The target is a MaoC-like domain-containing protein from Actinomycetes: MFDQHLSVGDFRESTGRTVSESDLGTWAGLVHDYTRLHFDKAHMAGSPFERPIAHGYIALNWTIGLMFPDHAAWYAPDGADLARRWSDVRFLAPVFVGDTLTCRRTVTAVAAEEVHFSVQMTKQDDTVVLTGTEVLGSGSKKVN

The starting antibody Fv, with its heavy and light chains each numbered sequentially, is: VH: QVQLQQSGPELEKPGASVKISCKASGYTDDTDAMNWVKQSHGKSLEWIGLIILGNGRTSYNQKFRGKATLTVDKSSSTAYMDLLSLTSEDSAVYFCARFSRREGRRMYWGSGTPVTVSS VL: DIELTQSPAIMSASPGEKVTMTCSASSSVVNVHWYQQKSGTSPKRWIYDTSMLASGVPGRFSGSGSGNSYSLTISSVEAEDDATYYCQQVLENSRTFGSGTKVEIK

Backbone model:
């Protein structure tokens, strides 16, 4: 029962993780995205960004990794299986190698079987790089 | 507790340059961002830019490109701001402000460095 | 640049009154930060991410808003709240501050 231990306005922030060139290479190998936006220093030197940018999906994916497992215990202290939905994911600023990302989840709505989070990823200079809405539901199935 | 110690007041003539220092006492994190903010007398705050203490990477308000240059000396934990080609419009108090993600997204402010440009 | 217009520019209040000030952005932003500056001192970050109170900020302060309209509320003002309050956007790299709302406590 989410509404027995969570209230609107409750939040948690992760520790930080610095984006490395290895992180970009690993993500690219996993998803087959080697576009020059991410890897071509000569091409990007002439762009408004002046250097390659990290894949946006790294920031999205790290909203889970940075919060697990300590913050999962916060909203699911009994370890229940949860159905997860995302909406309105926005990529708002570039992330560069050397930037340190921190995630925050804030409760925006809560009911017995469902909680809504505003999710925000920021870098070390207070820039918001990603926002999204995350909804967790008590969707466990009983198995014979 | 980290304190920021800014250099003292400056009185300069038009066309001169000035270098303002901001020294962090205590531990700082390589990811900390030292912000610089201008406040003209009786006016609002203007963000000039920031510098990341660990790697020296800068980000500038476009309005201040060519006017302000931010540097850091990691060994002394001191950030610097150079103001070039001073005019009377540059007369203001200049604050440094250290943003620290590691310290719960806290911001620590220096006491400000007054700069007066007069002939 | 995204411009932030604060209203009112100046207000007076007696201790115990509720005070609300607004910050309007010229285009949508994700969050605003609020700063308190007392006369002759450095600014302090007062509220971050629209509604999060900075460490040590009294519970009588609150922030709200979304898109291009944000507000700071003091539920019951006290003499120590006499200050100028600035909002700031950090979506664009200009990181624009608002014009400020000066609160005078009588």
């Amino acid at each position: 029962m989410f509404d027995q231990h969570l209230s609107v306005g409750d939040f948690r922030e992760s520790t930080g993780r610095t984006v490395s060139e290895s992180d970009l290479g690993t993500w690219a190998g996993l998803v087959h995205d080697y576009t020059r936006l991410h890897f071509d220093k000569a091409h990007m030197a002439g762009s408004p960004f002046e250097r390659p940018i990290a894949h946006g999906y790294i920031a999205l994916n790290w909203t889970i990794g940075l919060m697990f497992p300590d913050h999962a215990a916060w909203y699911a202290p009994d370890g229940a299986d949860l159905a997860r939905r995302w909406s309105d994911v926005r990529f708002l600023a570039p992330v560069f190698v050397g930037d340190t990302l921190t995630c925050r989840r804030t409760v925006t709505a809560v009911a017995a079987e469902e909680v809504h989070f505003s999710v925000q990823m920021t870098k070390q200079d207070d820039t918001v790089v990603l926002t999204g809405t995350e909804v967790l539901g008590s969707g466990s199935k009983k198995v014979n | 507790q980290v304190q920021l110690q800014q250099s003292g007041p400056e009185l300069e003539k038009p066309g001169a340059s000035v270098k303002i220092s901001c020294k962090a006492s205590g531990y700082t994190d390589d990811t900390d961002a030292m912000n610089w903010v201008k406040q003209s007398h009786g006016k609002s705050l203007e963000w000039i830019g920031l510098i990341i203490l660990g790697n020296g990477r800068t980000s500038y308000n476009q309005k201040f490109r060519g006017k302000a240059t931010l540097t850091v000396d990691k060994s002394s934990s001191t950030a610097y701001m150079d103001l070039l080609s001073l005019t009377s419009e540059d007369s203001a108090v200049y604050f440094c402000a250290r943003f620290s993600r590691r310290e719960g997204r806290r911001m620590y402010w220096g006491s400000g460095t007054p700069v007066t440009v007069s002939s | 640049d995204i411009e932030l217009t604060q209203s009112p520019a100046i207000m007076s209040a007696s201790p115990g009154e509720k005070v609300t000030m607004t910050c309007s952005a010229s285009s949508s932003v994700v969050n605003v930060h609020w700063y308190q500056q007392k006369s002759g001192t450095s600014p302090k970050r007062w509220i971050y991410d629209t509604s999060m109170l900075a460490s040590g900020v009294p519970g009588r302060f609150s922030g709200s808003g979304s898109g291009n309209s944000y507000s700071l509320t003091i539920s019951s003002v006290e003499a120590e709240d006499d200050a100028t309050y600035y909002c700031q956007q950090v979506l664009e790299n200009s990181r624009t501050f608002g014009s400020g709302t000066k609160v005078e406590i009588k």

Nothing here rests on measurement; every structure and every effect on binding is a prediction.

Light R95, in CDR-L3, forms a salt bridge with target D125 and hydrogen-bonds to that residue's backbone and to target T127. What is the call on light R95E: keep, cut or indifferent? Cut; predicted binding worsens sharply, and the candidate has no reliable pose. Glutamate cannot donate arginine's hydrogen bonds, and its negative charge probably repels the aspartate. The starting design remains the parent, the best so far and the basis for the next candidate.

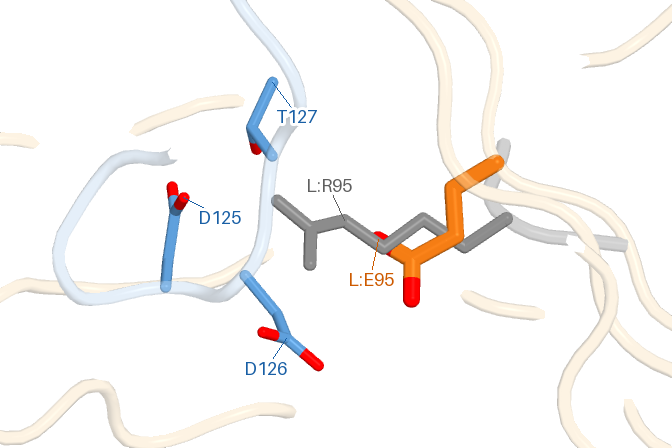
Light R95E beside target D125, D126 and T127, with the old side chain gray, the new one orange and target residues blue. Here and below, any dashes link polar atoms that lie close in one sampled model; the description keeps to bonds found in a majority of the models.

Light R95S puts a small, neutral side chain in place of the same arginine, the partner of target D125 and T127. Should it go into affinity maturation? No; it is predicted to undermine binding severely, again leaving no dependable pose. Since serine brings no repelling charge, losing arginine's reach and bonds appears to be damaging enough by itself.

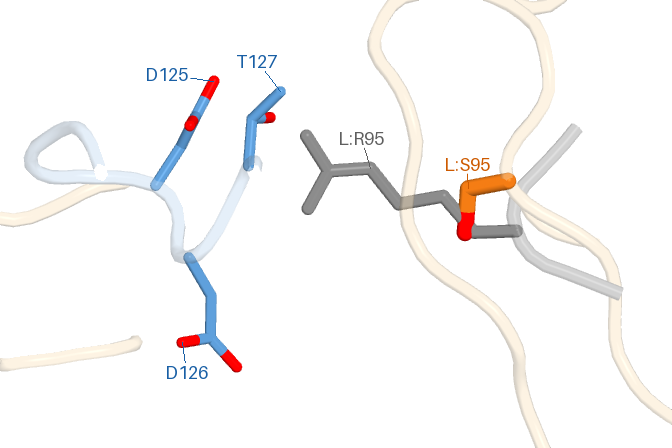
Light R95S with target D125, D126 and T127.

Light D49, in CDR-L2, lies against target R104 and forms a salt bridge with it. Is light D49I tolerated without loss of predicted affinity? No, the computed loss is large, and the complex cannot be modelled with confidence. Isoleucine offers the arginine neither a countercharge nor a hydrogen-bond acceptor, which is the likely cost.

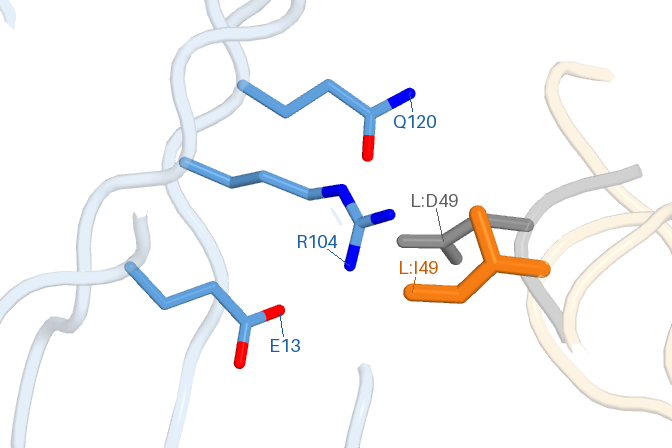
Light D49I with target E13, R104 and Q120.

Heavy T31, in CDR-H1, rests on target Q124, while heavy F99, in CDR-H3, covers target D125 and D126. How would you characterise the outcome of heavy T31Y/F99K? Predicted binding is greatly impaired, and no convincing pose emerges. Lysine might seem a natural partner for two aspartates, but it gives up a broad packing surface, and tyrosine may crowd the threonine's site. Either mutation could be responsible.

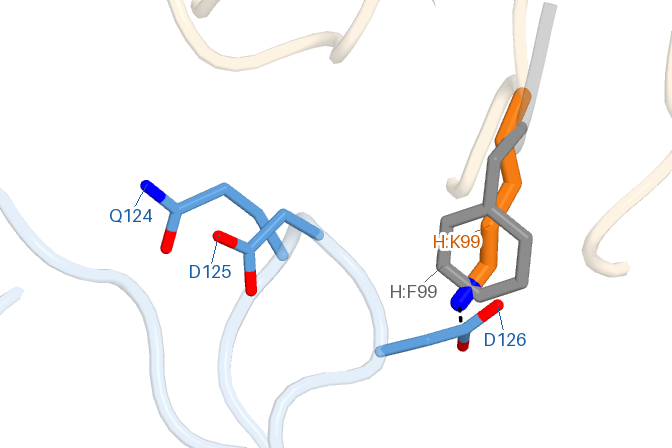
Heavy F99K with target Q124, D125 and D126.

Heavy T31R changes only the threonine that rests on target Q124. Is this candidate predicted to be affinity-enhancing, affinity-reducing or neutral? Affinity-reducing, by the computed result. The arginine only grazes Q124, suggesting that a compact side chain sits against this glutamine better than a long, flexible one.

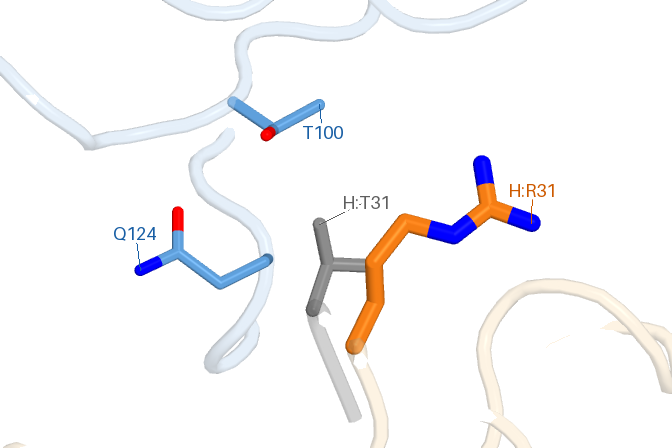
Heavy T31R with target T100 and Q124.

Heavy R57, in CDR-H2, forms a salt bridge with target D99 and a hydrogen bond to the target V97 backbone, while lying against the like-charged target R51. Heavy R101, in CDR-H3, contacts and hydrogen-bonds to target T102. Heavy F99 and light R95 hold the target loop around D125. Does heavy R57Y/F99N/R101N with light R95N weaken or strengthen the modelled association? It weakens it drastically, leaving no trustworthy pose. Two salt bridges and an aromatic ring are removed together, so blame cannot be divided, although the earlier candidates suggest that losing light R95 could suffice.

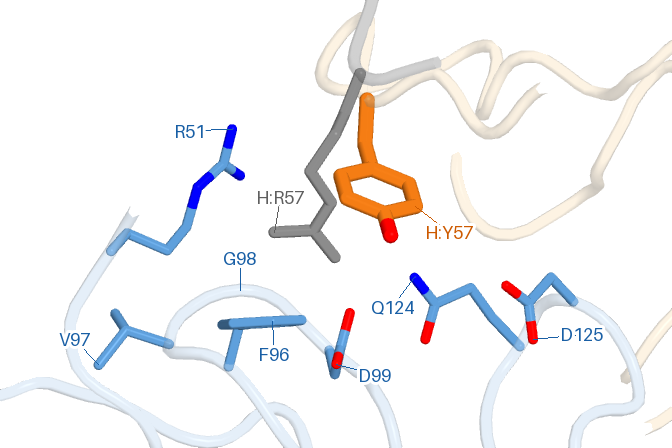
Heavy R57Y, overlaid on the parent's pose, with target R51, V97 and D99 among the residues drawn.

Heavy R101Y replaces just the arginine that touches and hydrogen-bonds to target T102. Keep, cut or indifferent? Keep; predicted binding improves, and this candidate becomes the parent. The tyrosine lies across target T102 and T122, and light N31 and D49 both gain hydrogen bonds to target Q120. A flat ring plausibly suits these threonines on neighbouring strands, and removing a positive charge near target R104 may also help.

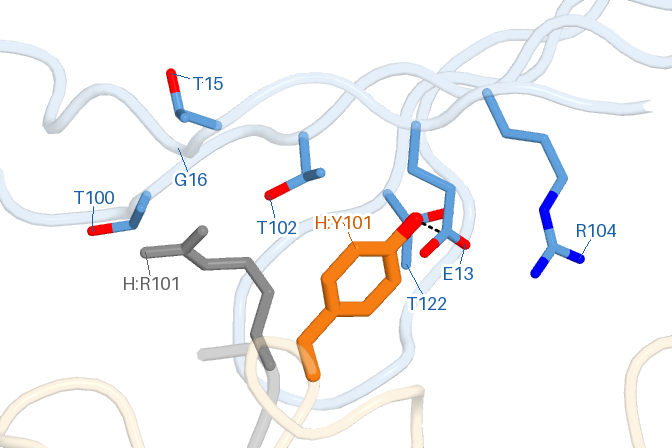
Heavy R101Y with target T100, T102, R104 and T122.

Heavy A33 and L50 both sit against target D125. Light Y48, a framework residue, brushes target R104, and light D49 bonds to target R104 and Q120. Does heavy A33S/L50F with light Y48F/D49Q belong in a maturation round? No; it is expected to undermine binding badly. Light Q49 hydrogen-bonds to R104 but makes no salt bridge, and light F48 has no stable contact. Heavy F50 stays on D125, while heavy S33 scarcely reaches it. Despite a few gains elsewhere, heavy I52 leaves target Q124 and heavy R57 loses its bond to target V97. The missing charge at light 49 is one plausible cause among several.

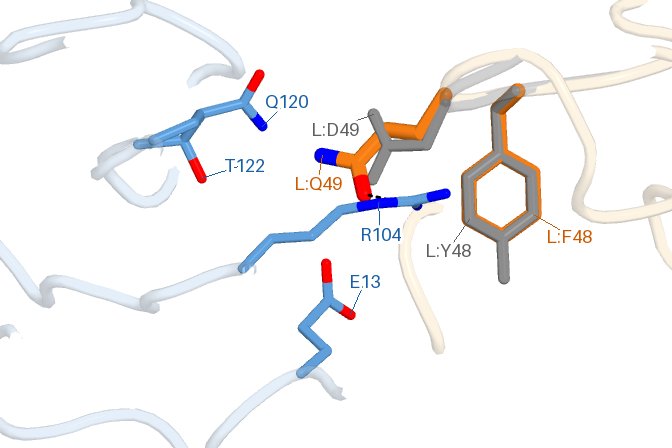
Light Y48F/D49Q, with the parent overlaid on the candidate's pose, near target E13, R104, Q120 and T122.

Heavy I52 touches target Q124, heavy F99 spans target Q124 to D126, heavy Y101 covers target T102 and T122, and light Y48 just reaches target R104. Can heavy I52V/F99D/Y101S with light Y48S be tolerated at no cost in predicted affinity? No, computed affinity falls steeply and the pose becomes uncertain. All four side chains shrink, and heavy D99 would face two target aspartates. Lost packing and charge repulsion probably compound each other.

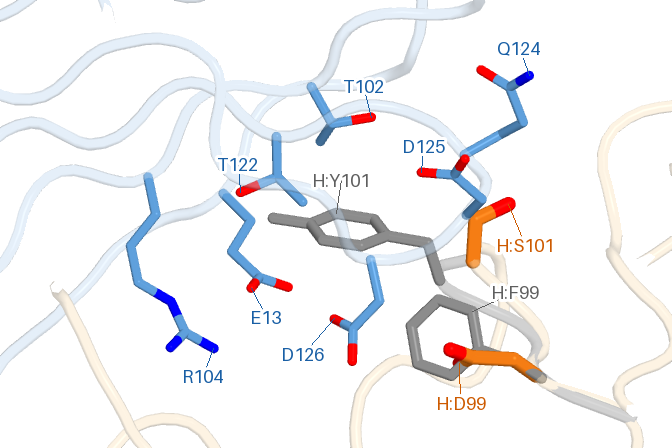
Heavy F99D/Y101S, overlaid on the parent's pose, with target T102, T122, Q124, D125 and D126.

Heavy Y101F and light R95K are conservative changes to the ring on target T102 and T122 and the arginine on target D125 and T127. What outcome do they give together? Binding is predicted to be impaired. Phenylalanine retains only the T102 contact, and lysine keeps the T127 hydrogen bond but neither interaction with D125. Positive charge alone seems unable to reproduce the bonding of arginine's forked tip, though the missing tyrosine hydroxyl may share the blame.

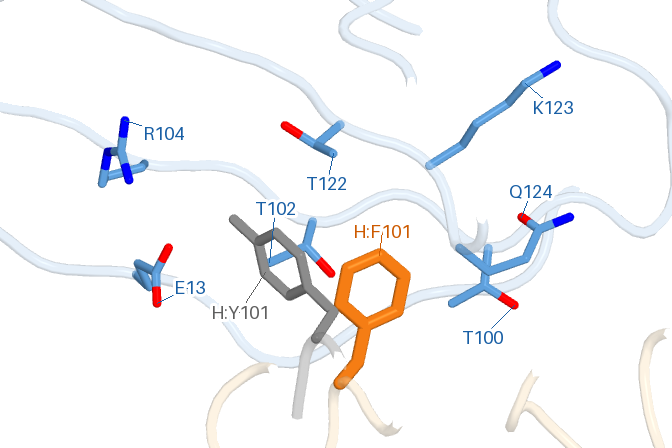
Heavy Y101F with target T100, T102, T122 and Q124.

Light V30, in CDR-L1, makes a hydrophobic contact with target L92. Would you class light V30W as raising, lowering or preserving predicted affinity? It lowers computed affinity by a wide margin. Tryptophan finds new contacts on target S118, T131 and G132, but light R95 loses both links to target D125, heavy I52 leaves target Q124, and light D49 approaches the like-charged target E13. The bulky ring apparently shifts the antibody away from more valuable interactions.

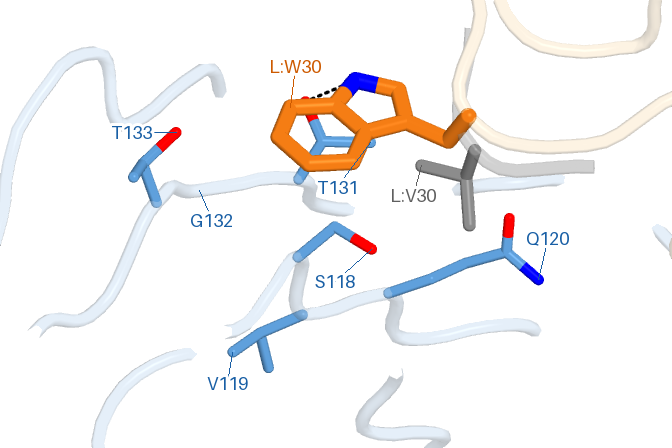
Light V30W, with the parent overlaid on the candidate's pose, near target S118, Q120, T131 and G132.

In the parent, heavy T31 touches target T100 and Q124, and heavy Y101 covers target T102 and T122. Light N31 hydrogen-bonds to target Q120, and light R95 to target D125 and T127. Is the modelled association weaker or stronger with heavy T31H/Y101N and light N31Q/R95Y? It is predicted to be far weaker, with no settled pose. The individual effects are hidden, but the result fits the other losses seen when light R95 is replaced.

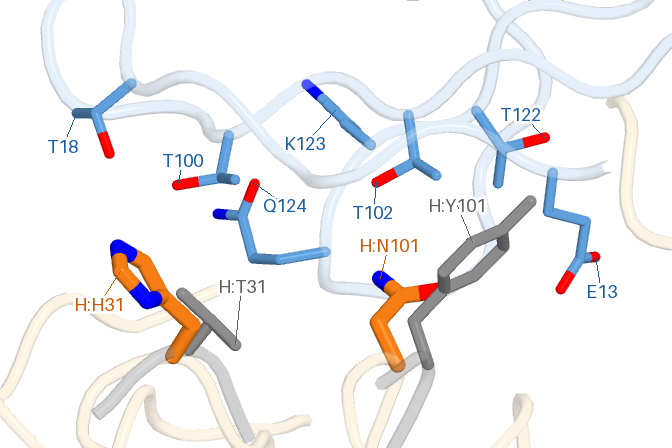
Heavy T31H/Y101N, overlaid on the parent's pose, with target T100, T102, T122 and Q124.

Heavy L50, in CDR-H2, sits against target D125. Taken alone, is heavy L50F one to keep, cut or regard with indifference? Cut; modelled binding worsens. Phenylalanine still touches D125, so the contacts do not explain the loss. The rigid ring may simply fit this space less comfortably than leucine.

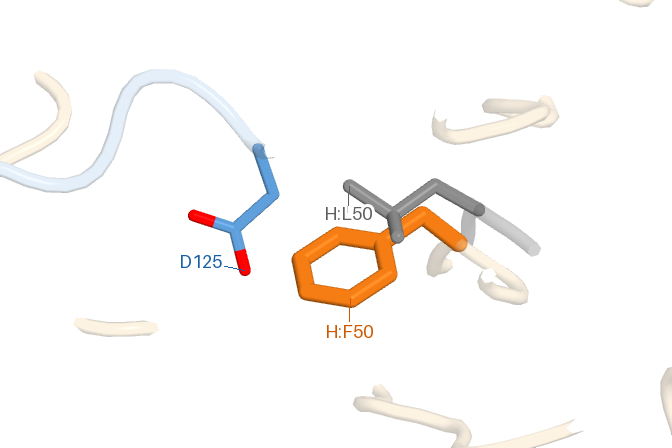
Heavy L50F with target D125.

Heavy Y101P exchanges the ring over target T102 and T122 for a proline. Should it advance to affinity maturation? No; it is predicted to weaken binding. Proline touches target Q124 and neither threonine. It probably lacks the reach to cover the strand surface, and may also constrain the shape of CDR-H3.

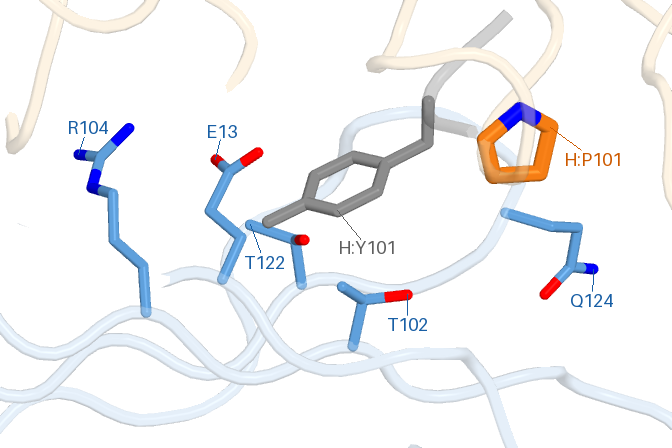
Heavy Y101P with target T102, T122 and Q124.

Light M52, in CDR-L2, lies on target F11, and light L91, in CDR-L3, makes only glancing contact with target L92. Is light M52R/L91N tolerated without loss of predicted affinity? Yes, and computed affinity even improves, making this the new parent. Light R52 stays on F11 despite the nearby positive charge of target R104, while light N91 only skims target T127. Light E92 now meets target A93 and P94, and light V30 moves from target L92 to V128. The hydrogen bonds from light H33 to target D126 and from light D49 to target Q120 disappear. Arginine's affinity for aromatic faces or the resettling of the light-chain loops could explain the gain, but neither mutation is tested alone.

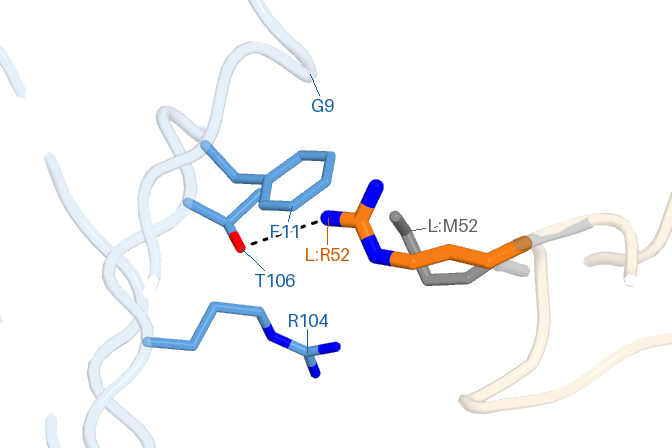
Light M52R with target G9, F11, R104 and T106.

Heavy M34 and light A54 have no lasting contact with the target. In CDR-L3, light V90 grazes target D126 and T127, and light E92 rests on target A93 and P94. How would you describe the outcome of heavy M34F with light A54I/V90I/E92A? Predicted binding improves, and all four mutations pass into the parent. Light I90 now sits against D126, light A92 keeps the A93 contact, and the other two still make no steady contact. Heavy Y101 trades target T122 and a hydrogen bond to target E13 for packing on target T100 and Q124, and light D49 regains target Q120. A snugger fit at light 90 and the removal of a charge from a nonpolar patch are plausible contributors, though neither is isolated.

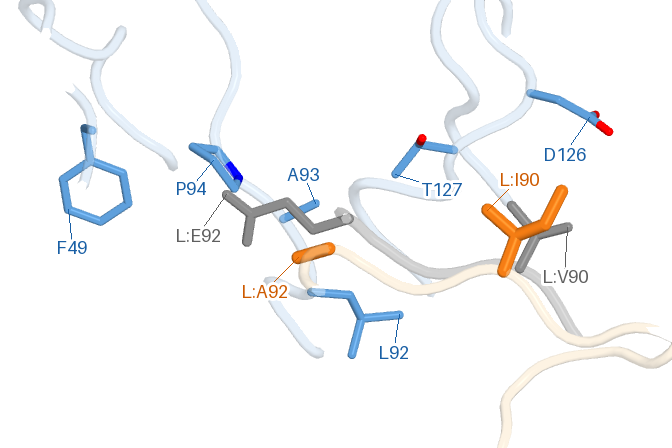
Light V90I/E92A with target A93, P94, D126 and T127.

Heavy T31 touches target Q124, heavy F99 spans target Q124 to D126, and heavy R105 forms a salt bridge with target D126 while lying near target R104. Light N31 hydrogen-bonds to target Q120. Is heavy T31L/F99A/R105Y with light N31S predicted to enhance affinity, reduce it or leave it alone? It reduces computed affinity greatly, and the antibody adopts a different pose. Heavy L31 now meets target H5 and P77, heavy A99 meets target Q4, and heavy Y105 and light S31 make only faint contacts around target A111 to E113. Removing several supports at once probably leaves too little to hold the original site.

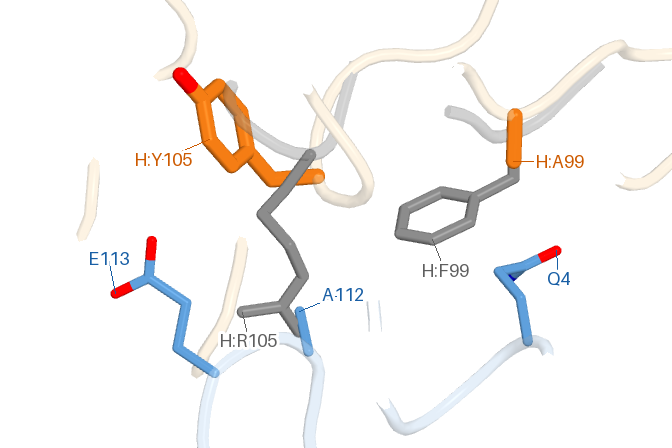
Heavy F99A/R105Y, with the parent overlaid on the candidate's pose, near target Q4, A112 and E113.

The best design overall carries heavy M34F/R101Y and light M52R/A54I/V90I/L91N/E92A. It has a confidently modelled interface and is predicted to bind far better than the starting antibody. Its sequence is: VH: QVQLQQSGPELEKPGASVKISCKASGYTDDTDAFNWVKQSHGKSLEWIGLIILGNGRTSYNQKFRGKATLTVDKSSSTAYMDLLSLTSEDSAVYFCARFSYREGRRMYWGSGTPVTVSS VL: DIELTQSPAIMSASPGEKVTMTCSASSSVVNVHWYQQKSGTSPKRWIYDTSRLISGVPGRFSGSGSGNSYSLTISSVEAEDDATYYCQQINANSRTFGSGTKVEIK

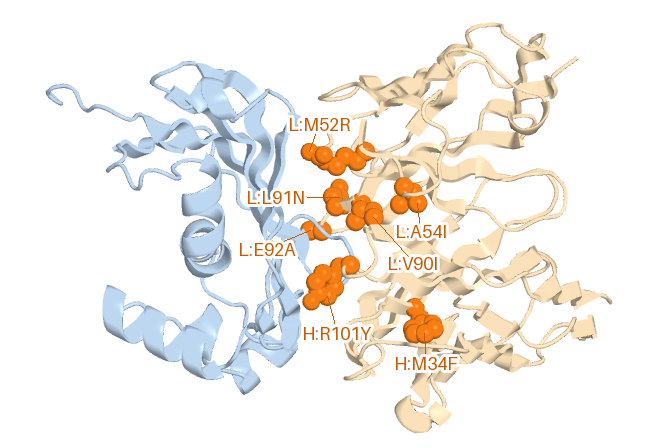
The whole final complex, with the target pale blue, the antibody pale orange and the side chains that differ from the start as orange spheres.

The predictions favor a binder built around the target loop from Q124 to T127. Its two aspartates are met by arginines: light R95 on D125, and heavy R105 and light R45 on D126. Light R95 has the strongest support, since every candidate replacing it fares worse. Around these charges, the models favor a compact threonine at heavy 31, leucine at heavy 50 and phenylalanine at heavy 99, although that phenylalanine is only ever changed alongside other residues.

On the adjoining strands, the predictions favor tyrosine at heavy 101 over target T100 and T102, and aspartate at light 49 to pair with target R104 and, together with light N31, hydrogen-bond to target Q120. The best design also places light R52 on target F11 and T106, light I90 on target D126 and light A92 on target A93, all from combined mutations. Heavy R57 and R65 add salt bridges to target D99 and E50, with their separate worth untested.

The changes to avoid, on these predictions, are negative charge facing target D125 and D126, loss of the acidic partner for target R104, proline at heavy 101, and extra bulk at light 30, heavy 31 or heavy 50. New contacts appear to be worth little if they loosen the hold on the target's acidic loop.